# Antibody side chains at the surface of TusA

The starting design is an antibody Fv modelled against the sulfurtransferase TusA from Alphaproteobacteria. Its heavy chain lies along a helix rich in basic residues, while its light chain covers the end of that helix and the neighbouring strands.

Target sequence: MKDSVENYEIILDTSGTECPIPVLKARRLTSTLKDGTIVKIIATDPLAEADFQHYCSQSNYEYLSCHKQNGKIIIRYKFKNI

Starting design: VH: QVQLQESGPGLVKPSETLSLTCTVSGFTDTDYDIHWVRQAPGKGLEWLGVIDTEGLADYNTPFTSRLTISVDTSKNQFSLKLSSVTAADTAVYYCARLFTREQDHWGQGTLVTVSS VL: EIVLTQSPDFQSVTPKEKVTITCRASQSVSYLLHWYQQKPDQSPKLLIKHISELVSGIPSRFSGSGSGTDFTLTINSLEAEDAATYYCQQSNVDPYTFGQGTKLEIK

A model of the two together, with the target as the first chain:
């Protein structure tokens, strides 16, 4: 048990919103994050996977995963402070 | 030099709309968020909402029916309108850029009094 | 909405003493808990971000600690200029919220 960077996961619930709102909320969150933070996005917009892949590509963040669980889209990426 | 300055009428009558402007200057980036925070006399800080330079606003839940925050990027101006005001809306109103890399930037605040 | 409850609401303190202010969140705010100082007739000033990261220019007598839901601001060896109201603030969940404030006065 340990390691502060690997233990930092910030959850952003964007359920009930649609493009472009989930990514805009994620962008707003970045002003408060430490470098290396894992952001877990909870989304209901079916476009969220593509939107966050694009967002991470444009921002040079490390896109980690996307899976569906209980009718929601769960995305993880690693924030990089550049 | 980064500066934020609130302006607007200091006195508003009950049931009318409170209207404020925040003028910003000295920022080097083009994408940022402006937060509005108020403080009733002798009371604590209350977060009202936030808007980015693309015009996406979010509001604190009690204000969603009365509060509108907007931006005119060509003038570097952010506006706050609060409708149907009562004496409970008397406060110092701040605009601020929170959570930059190094530090926050706050305006001086402007007192708005709601009185007949 | 995350409610931040500070304790105490008010404290009268003697210079050079250690002061502790607590902040309790109604649910986890992870590391996104920050501390502000506000002197009379001034705008709030960020002291500490991310629980314990001292902002540049803030005296080292200020420190922060805690995790999850329970956080502490400590002033070691209080100075007269530290008389102010202190707020915790969270940025983990919209809406951002402030604690109700802790006013420190000098005896």
């Amino acid at each position: 048990m340990k390691d502060s960077v690997e233990n930092y996961e910030i959850i952003l619930d964007t359920s009930g919103t649609e493009c472009p709102i989930p990514v805009l909320k994620a962008r707003r969150l970045t002003s408060t994050l430490k470098d290396g933070t894992i952001v877990k996005i909870i989304a209901t917009d079916p476009l969220a996977e593509a939107d966050f892949q694009h967002y991470c590509s444009q921002s040079n963040y490390e896109y980690l995963s996307c899976h569906k669980q209980n009718g929601k889209i769960i995305i993880r990426y690693k924030f990089k402070n550049i | 030099q980064v500066q934020l300055q609130e302006s607007g009428p200091g006195l508003v009558k009950p049931s009318e709309t409170l209207s404020l402007t925040c003028t910003v200057s000295g920022f080097t980036d083009t994408d940022y968020d402006i937060h509005w925070v108020r403080q009733a006399p002798g009371k604590g800080l209350e977060w009202l909402g936030v808007i980015d330079t693309e015009g996406l606003a979010d509001y604190n839940t009690p204000f969603t029916s009365r509060l509108t925050i907007s931006v005119d990027t060509s003038k570097n101006q952010f506006s706050l309108k609060l409708s149907s005001v009562t004496a409970a809306d008397t406060a110092v109103y701040y605009c601020a850029r929170l959570f930059t890399r190094e530090q926050d930037h706050w305006g001086q605040g402007t007192l708005v009094t709601v009185s007949s | 909405e995350i409610v931040l409850t500070q304790s105490p609401d008010f404290q009268s303190v003697t210079p050079k003493e250690k002061v502790t202010i607590t902040c309790r969140a109604s649910q986890s705010v992870s590391y996104l808990l920050h501390w502000y100082q506000q002197k009379p007739d001034q705008s709030p000033k960020l002291l500490i971000k991310h629980i314990s990261e001292l902002v540049s220019g803030i005296p080292s007598r200020f420190s922060g600690s805690g995790s999850g839901t329970d956080f502490t601001l400590t002033i070691n060896s209080l100075e007269a200029e530290d008389a102010a109201t202190y707020y915790c603030q969270q940025s983990n969940v919209d809406p951002y919220t402030f604690g109700q404030g802790t006013k420190l006065e000098i005896k």

All structures and outcomes here are computed predictions, and none has been confirmed by experiment. Numbering is sequential along each chain, with no antibody scheme applied. Binder residues are marked heavy or light, and unmarked residues belong to the target.

Heavy D33, heavy D52, heavy D58 and light D94 form salt bridges with the helix's cluster of K25, R27 and R28. Heavy L56 rests against I21 and L24, and heavy F99 against S31 and T32. Light Y31 lies across Y8, I10, K34 and T37, while light E53 pairs with K34. Each round is compared with the parent sequence, the best design up to that point.

## Round 1: heavy F99N and light Y31F

With heavy F99N and light Y31F together, predicted binding is improved. The smaller heavy N99 keeps contact with S31 but leaves T32, and the backbone of heavy T100 gains a hydrogen bond to that of S31. Light F31 covers the same patch as tyrosine, without the hydrogen bonds to T37 and the K34 backbone. Less bulk may let the heavy loop settle against the helix, although this round cannot separate the edits. Both are carried forward.

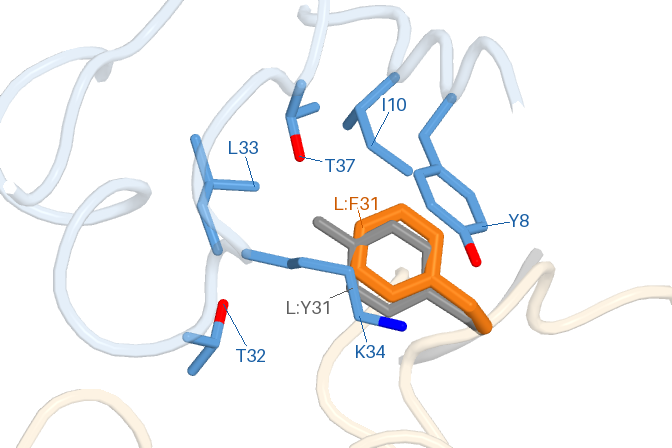
Light Y31F beside target Y8, I10, K34 and T37, with the old side chain gray, the new one orange and target residues blue. Throughout, dashed lines are the polar contacts of just the one model drawn; only those that persist from model to model count as bonds in the text.

## Round 2: heavy D33A and light L32S

Heavy D33A with light L32S sends computed binding sharply down. In the parent sequence, heavy D33 pairs with R28 and light L32 lies against I10 and T32. The variant cannot be placed reliably, so its contacts are unknown. Losing a charge and a hydrophobic surface together is a plausible cause, and neither edit is kept.

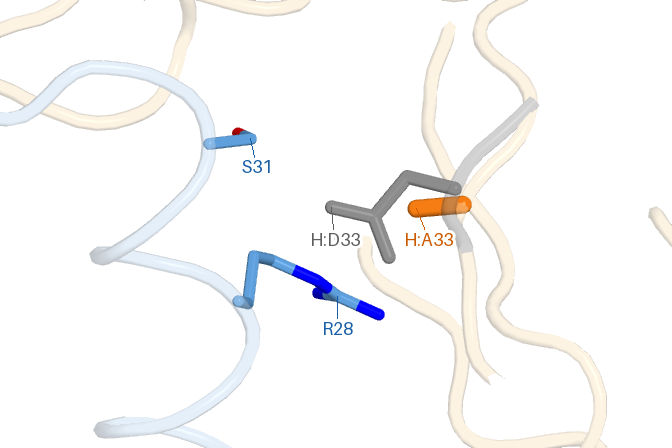
Heavy D33A, laid onto the parent sequence's pose, near target R28 and S31.

## Round 3: heavy D33Q and heavy N99H

The combination of heavy D33Q and heavy N99H comes out behind in the prediction. Glutamine touches R28 and hydrogen-bonds to S31 but cannot form the salt bridge. Histidine only grazes S31 and T32, whereas asparagine sits against S31. Either change could account for the decline, and the parent sequence stands.

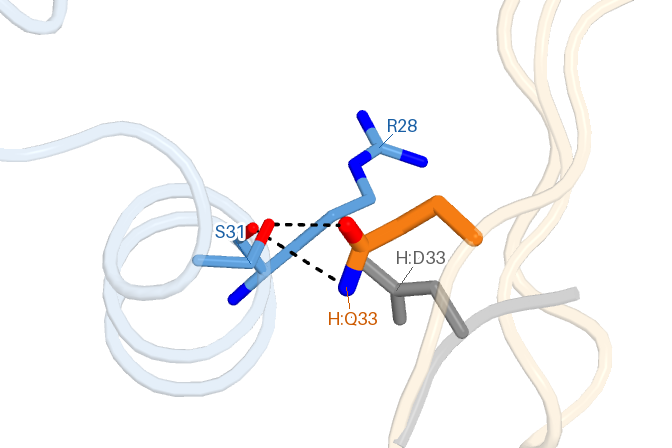
Heavy D33Q with target R28 and S31.

## Round 4: light E53Q

Light E53Q alone is predicted to impair binding. Glutamate forms a salt bridge with K34, while glutamine finds no lasting partner on the target. Because the side chains are nearly the same size, the result points to the negative charge as the useful feature. Glutamate stays.

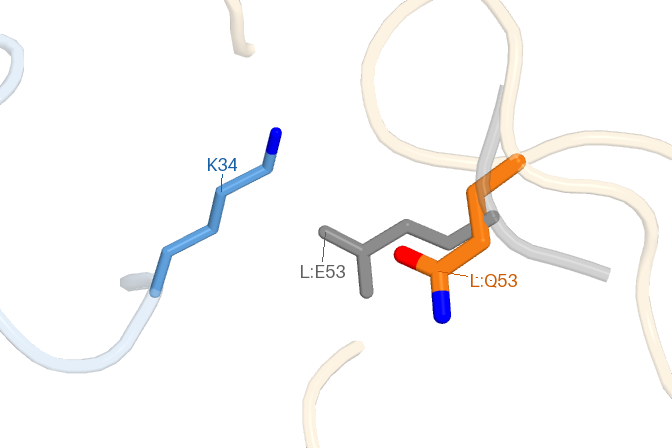
Light E53Q with target K34.

## Round 5: heavy D33F and light Y96E

When heavy D33F is paired with light Y96E, predicted binding is reduced. The new ring spreads over L24, R27 and R28 in place of the salt bridge to R28. Light E96 exchanges tyrosine's contact with T32 for its own bridge to R28, and heavy D52 shifts from R28 to R27. The new ion pairs apparently do not repay what the rearrangement costs, and both edits are dropped.

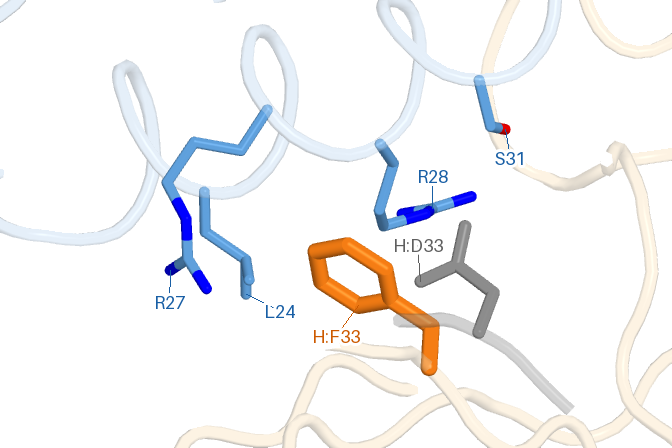
Heavy D33F among target L24, R27, R28 and S31.

## Round 6: light F31D

Computed binding goes down with light F31D. Phenylalanine spans Y8, I10, K34 and T37, but aspartate reaches only K34, and neighbouring light L32 loses contact with T32. Despite the nearby lysine, this patch seems to prefer a broad ring to a small acid that is costly to strip of water. The ring is retained.

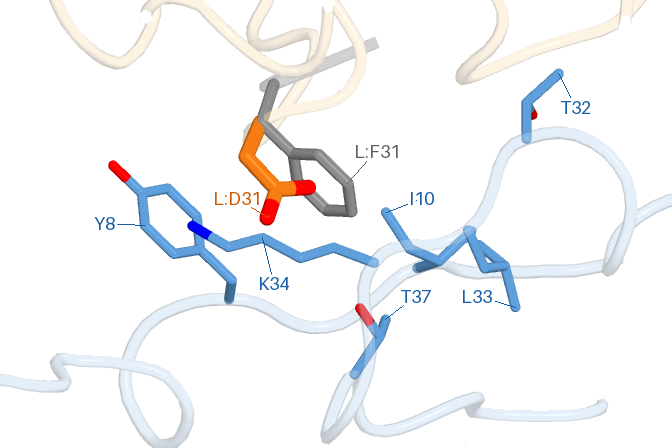
Light F31D beside target Y8, I10, K34 and T37.

## Round 7: light F31V and light H50Q

Light F31V with light H50Q comes out far behind in the prediction. The edits replace both the phenylalanine and a histidine that leans on K34 and hydrogen-bonds to the T32 backbone. No dependable model of the complex results, so weakened packing around K34 is only a possible explanation. The parent sequence stays as it is.

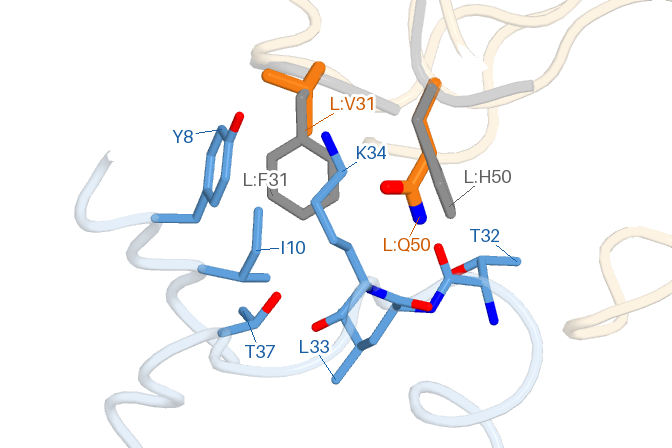
Light F31V and light H50Q, laid onto the parent sequence's pose, near target Y8, I10, T32, K34 and T37.

## Round 8: heavy T100N and light F31I

Heavy T100N and light F31I together are predicted to impair binding severely. Heavy N100 preserves the backbone hydrogen bond with S31 and still engages T32. Light I31 holds Y8 and K34 but loses I10 and T37, and heavy D33 loses its bridge to R28. A branched side chain may be a poor substitute for a flat ring, though its share of the loss is unknown. Neither edit is kept.

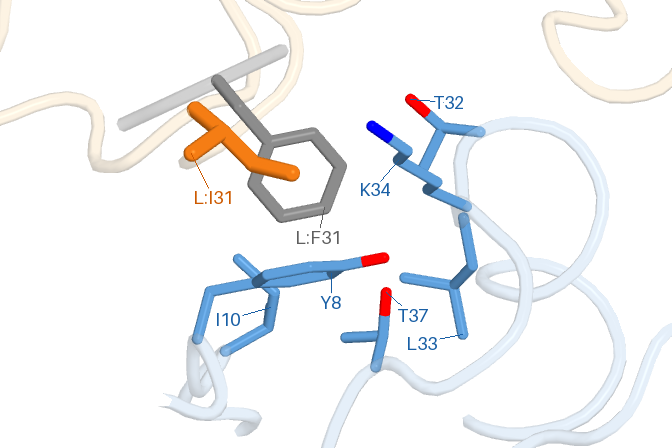
Light F31I beside target Y8, I10, K34 and T37.

## Round 9: light S30V

With light S30V, computed binding goes up. Serine merely brushes E9 and I10, whereas valine sits against I10, probably giving that hydrophobic side chain a better partner. The bridge from heavy D58 to K25, lost in round 1, also returns, but it does so in several poorer variants too. Light V30 joins the parent sequence.

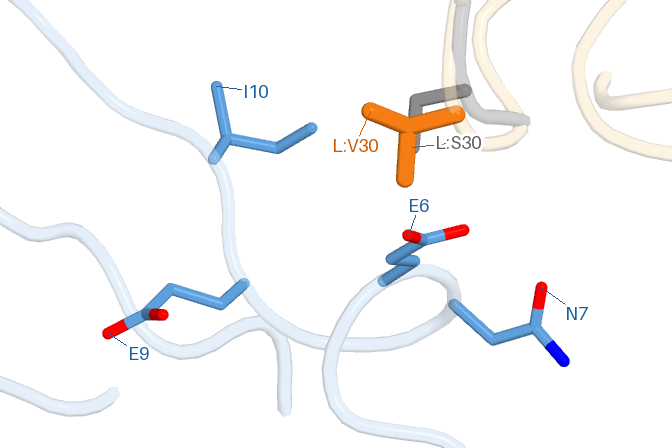
Light S30V near target E6, N7, E9 and I10.

## Round 10: heavy D58S

Heavy D58S leaves predicted binding essentially unchanged. Salt bridges to K25 and R28 give way to a hydrogen bond with R28. This charge appears more dispensable than that of light E53, perhaps because other acids already attend R28. With no gain from the edit, aspartate remains.

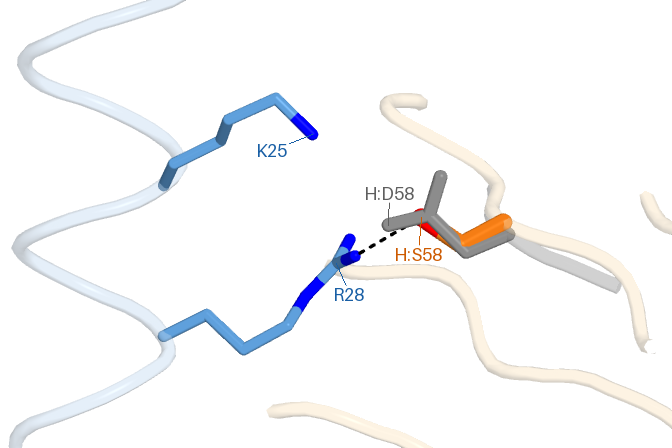
Heavy D58S with target K25 and R28.

## Round 11: heavy D33N and heavy E54Y

Heavy D33N combined with heavy E54Y comes out ahead in the prediction. Asparagine stays against R28, trading the salt bridge for a hydrogen bond to its backbone. Tyrosine extends the glutamate's contact with L24 to take in R27 as well. The ring may suit the leucine and the hydrocarbon stem of the arginine, but neither edit can be credited alone. Both enter the parent sequence, so an acid at heavy position 33 is not essential in this setting.

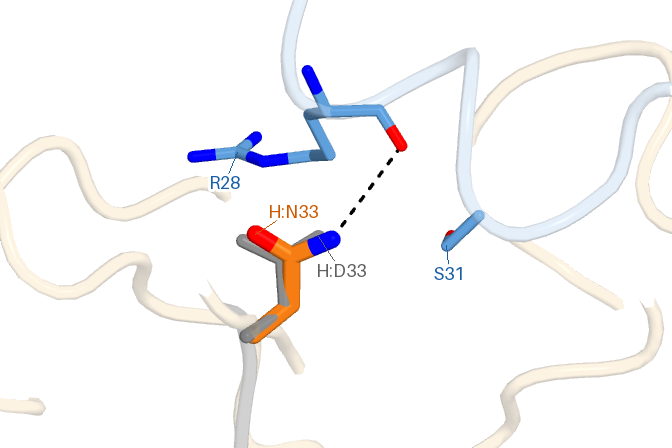
Heavy D33N with target R28 and S31.

## Round 12: light F31Y

After light F31Y, predicted binding is about the same. Tyrosine keeps the ring's contacts and restores hydrogen bonds to T37 and the K34 backbone. These may only compensate for the bonds that the hydroxyl would make with water. The result also suggests that heavy F99N drives the gain in round 1, although the background differs. Phenylalanine stays.

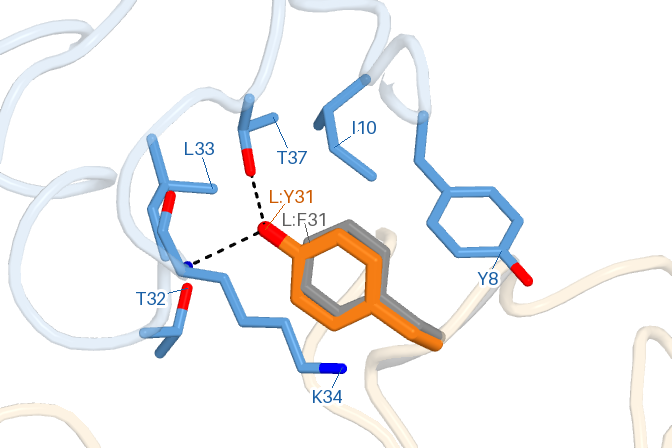
Light F31Y beside target Y8, I10, K34 and T37.

## Round 13: light F31Y and light N92W

When light F31Y is joined by light N92W, predicted binding is greatly reduced. Asparagine hardly reaches I10, while tryptophan presses against I10 and I11. Light Y31 makes its hydrogen bonds but no longer packs against I10 or T37, meeting L33 instead. Since tyrosine alone is neutral, tryptophan is the likely cause, perhaps by crowding the ring off its patch. The pair is discarded.

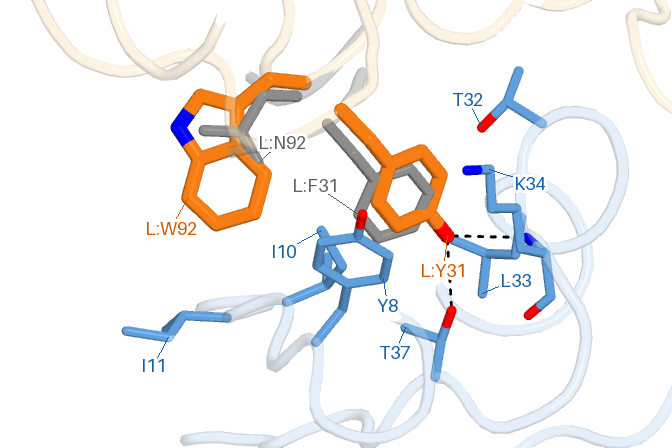
Light F31Y and light N92W near target Y8, I10, I11, L33, K34 and T37.

## Round 14: light V30I

Light V30I lowers computed binding. Isoleucine touches Y8 and I10, just as valine does in the current parent sequence, so the contacts do not explain the loss. Valine is retained.

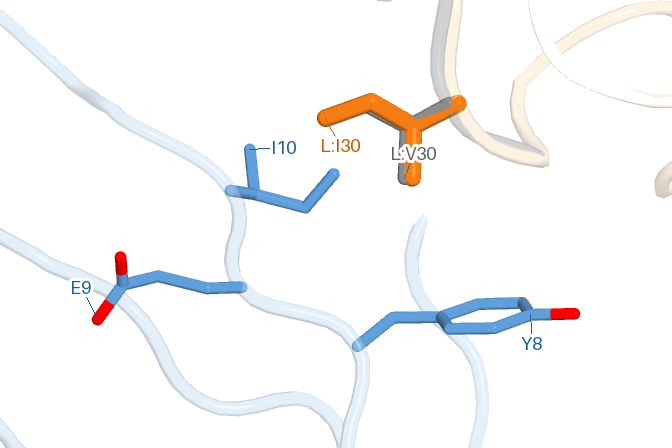
Light V30I with target Y8, E9 and I10.

## Round 15: light L32D and light Y96F

The variant carrying light L32D and light Y96F falls behind in the prediction. Aspartate keeps only a faint touch on I10 and T32, where leucine packs. Light F96 lies against T32, which the tyrosine only skims. Placing a charge beside I10 may outweigh that added contact, though the edits are not tested separately. Neither is carried forward.

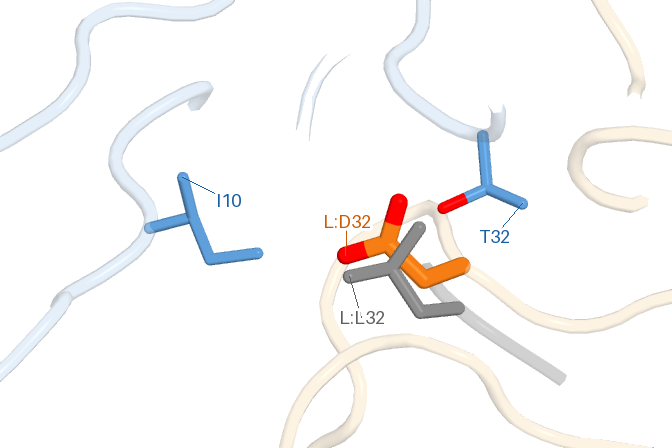
Light L32D with target I10 and T32.

## Round 16: light F31Y and light D94E

Light F31Y with light D94E comes out about level in the prediction. Tyrosine again adds its hydrogen bonds, and the longer glutamate forms a salt bridge with R28, which aspartate scarcely reaches. These polar contacts bring no evident benefit, possibly because water competes for the same groups. The parent sequence is kept.

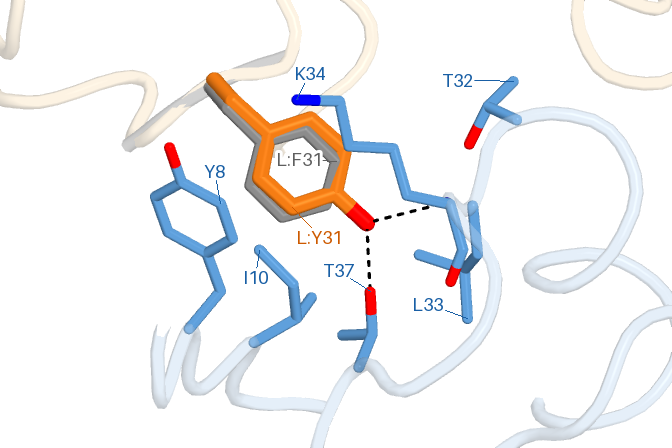
Light F31Y beside target Y8, I10, K34 and T37.

## The resulting design and what the target favors

The best design is that of round 11, which comes out far ahead of the start in the prediction. It carries heavy D33N, heavy E54Y, heavy F99N, light S30V and light Y31F.

Final design: VH: QVQLQESGPGLVKPSETLSLTCTVSGFTDTDYNIHWVRQAPGKGLEWLGVIDTYGLADYNTPFTSRLTISVDTSKNQFSLKLSSVTAADTAVYYCARLNTREQDHWGQGTLVTVSS VL: EIVLTQSPDFQSVTPKEKVTITCRASQSVVFLLHWYQQKPDQSPKLLIKHISELVSGIPSRFSGSGSGTDFTLTINSLEAEDAATYYCQQSNVDPYTFGQGTKLEIK

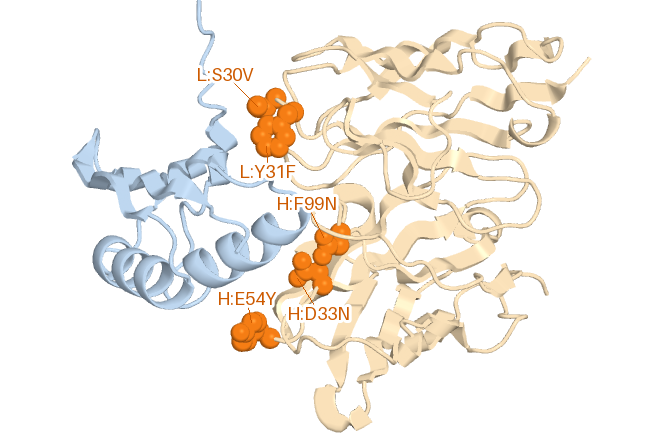
The whole final complex, with the target pale blue, the binder pale orange and side chains that differ from the start as orange spheres.

On the light chain, the predictions favor phenylalanine or tyrosine at position 31 to span Y8, I10, K34 and T37. They prefer valine to serine or isoleucine at light position 30, and an acid at light position 53 to meet K34. Light L32 and light H50 are best retained, although the evidence comes from paired edits.

On the heavy chain, the favored arrangement surrounds R28 with heavy N33, heavy V50, heavy D52 and heavy L56, and lays heavy Y54 over L24 and R27. Heavy position 58 accepts aspartate or serine. A compact heavy N99 accompanies backbone hydrogen bonds from heavy T100 and heavy R101 to S31.

The predictions disfavor an acid at light position 31 and tryptophan at light position 92. Paired edits also caution against branched aliphatic residues at light position 31 and small polar ones at light position 32. Extra hydrogen bonds and salt bridges do not reliably raise predicted binding, which appears to depend more on well-fitted packing around I10 and K34.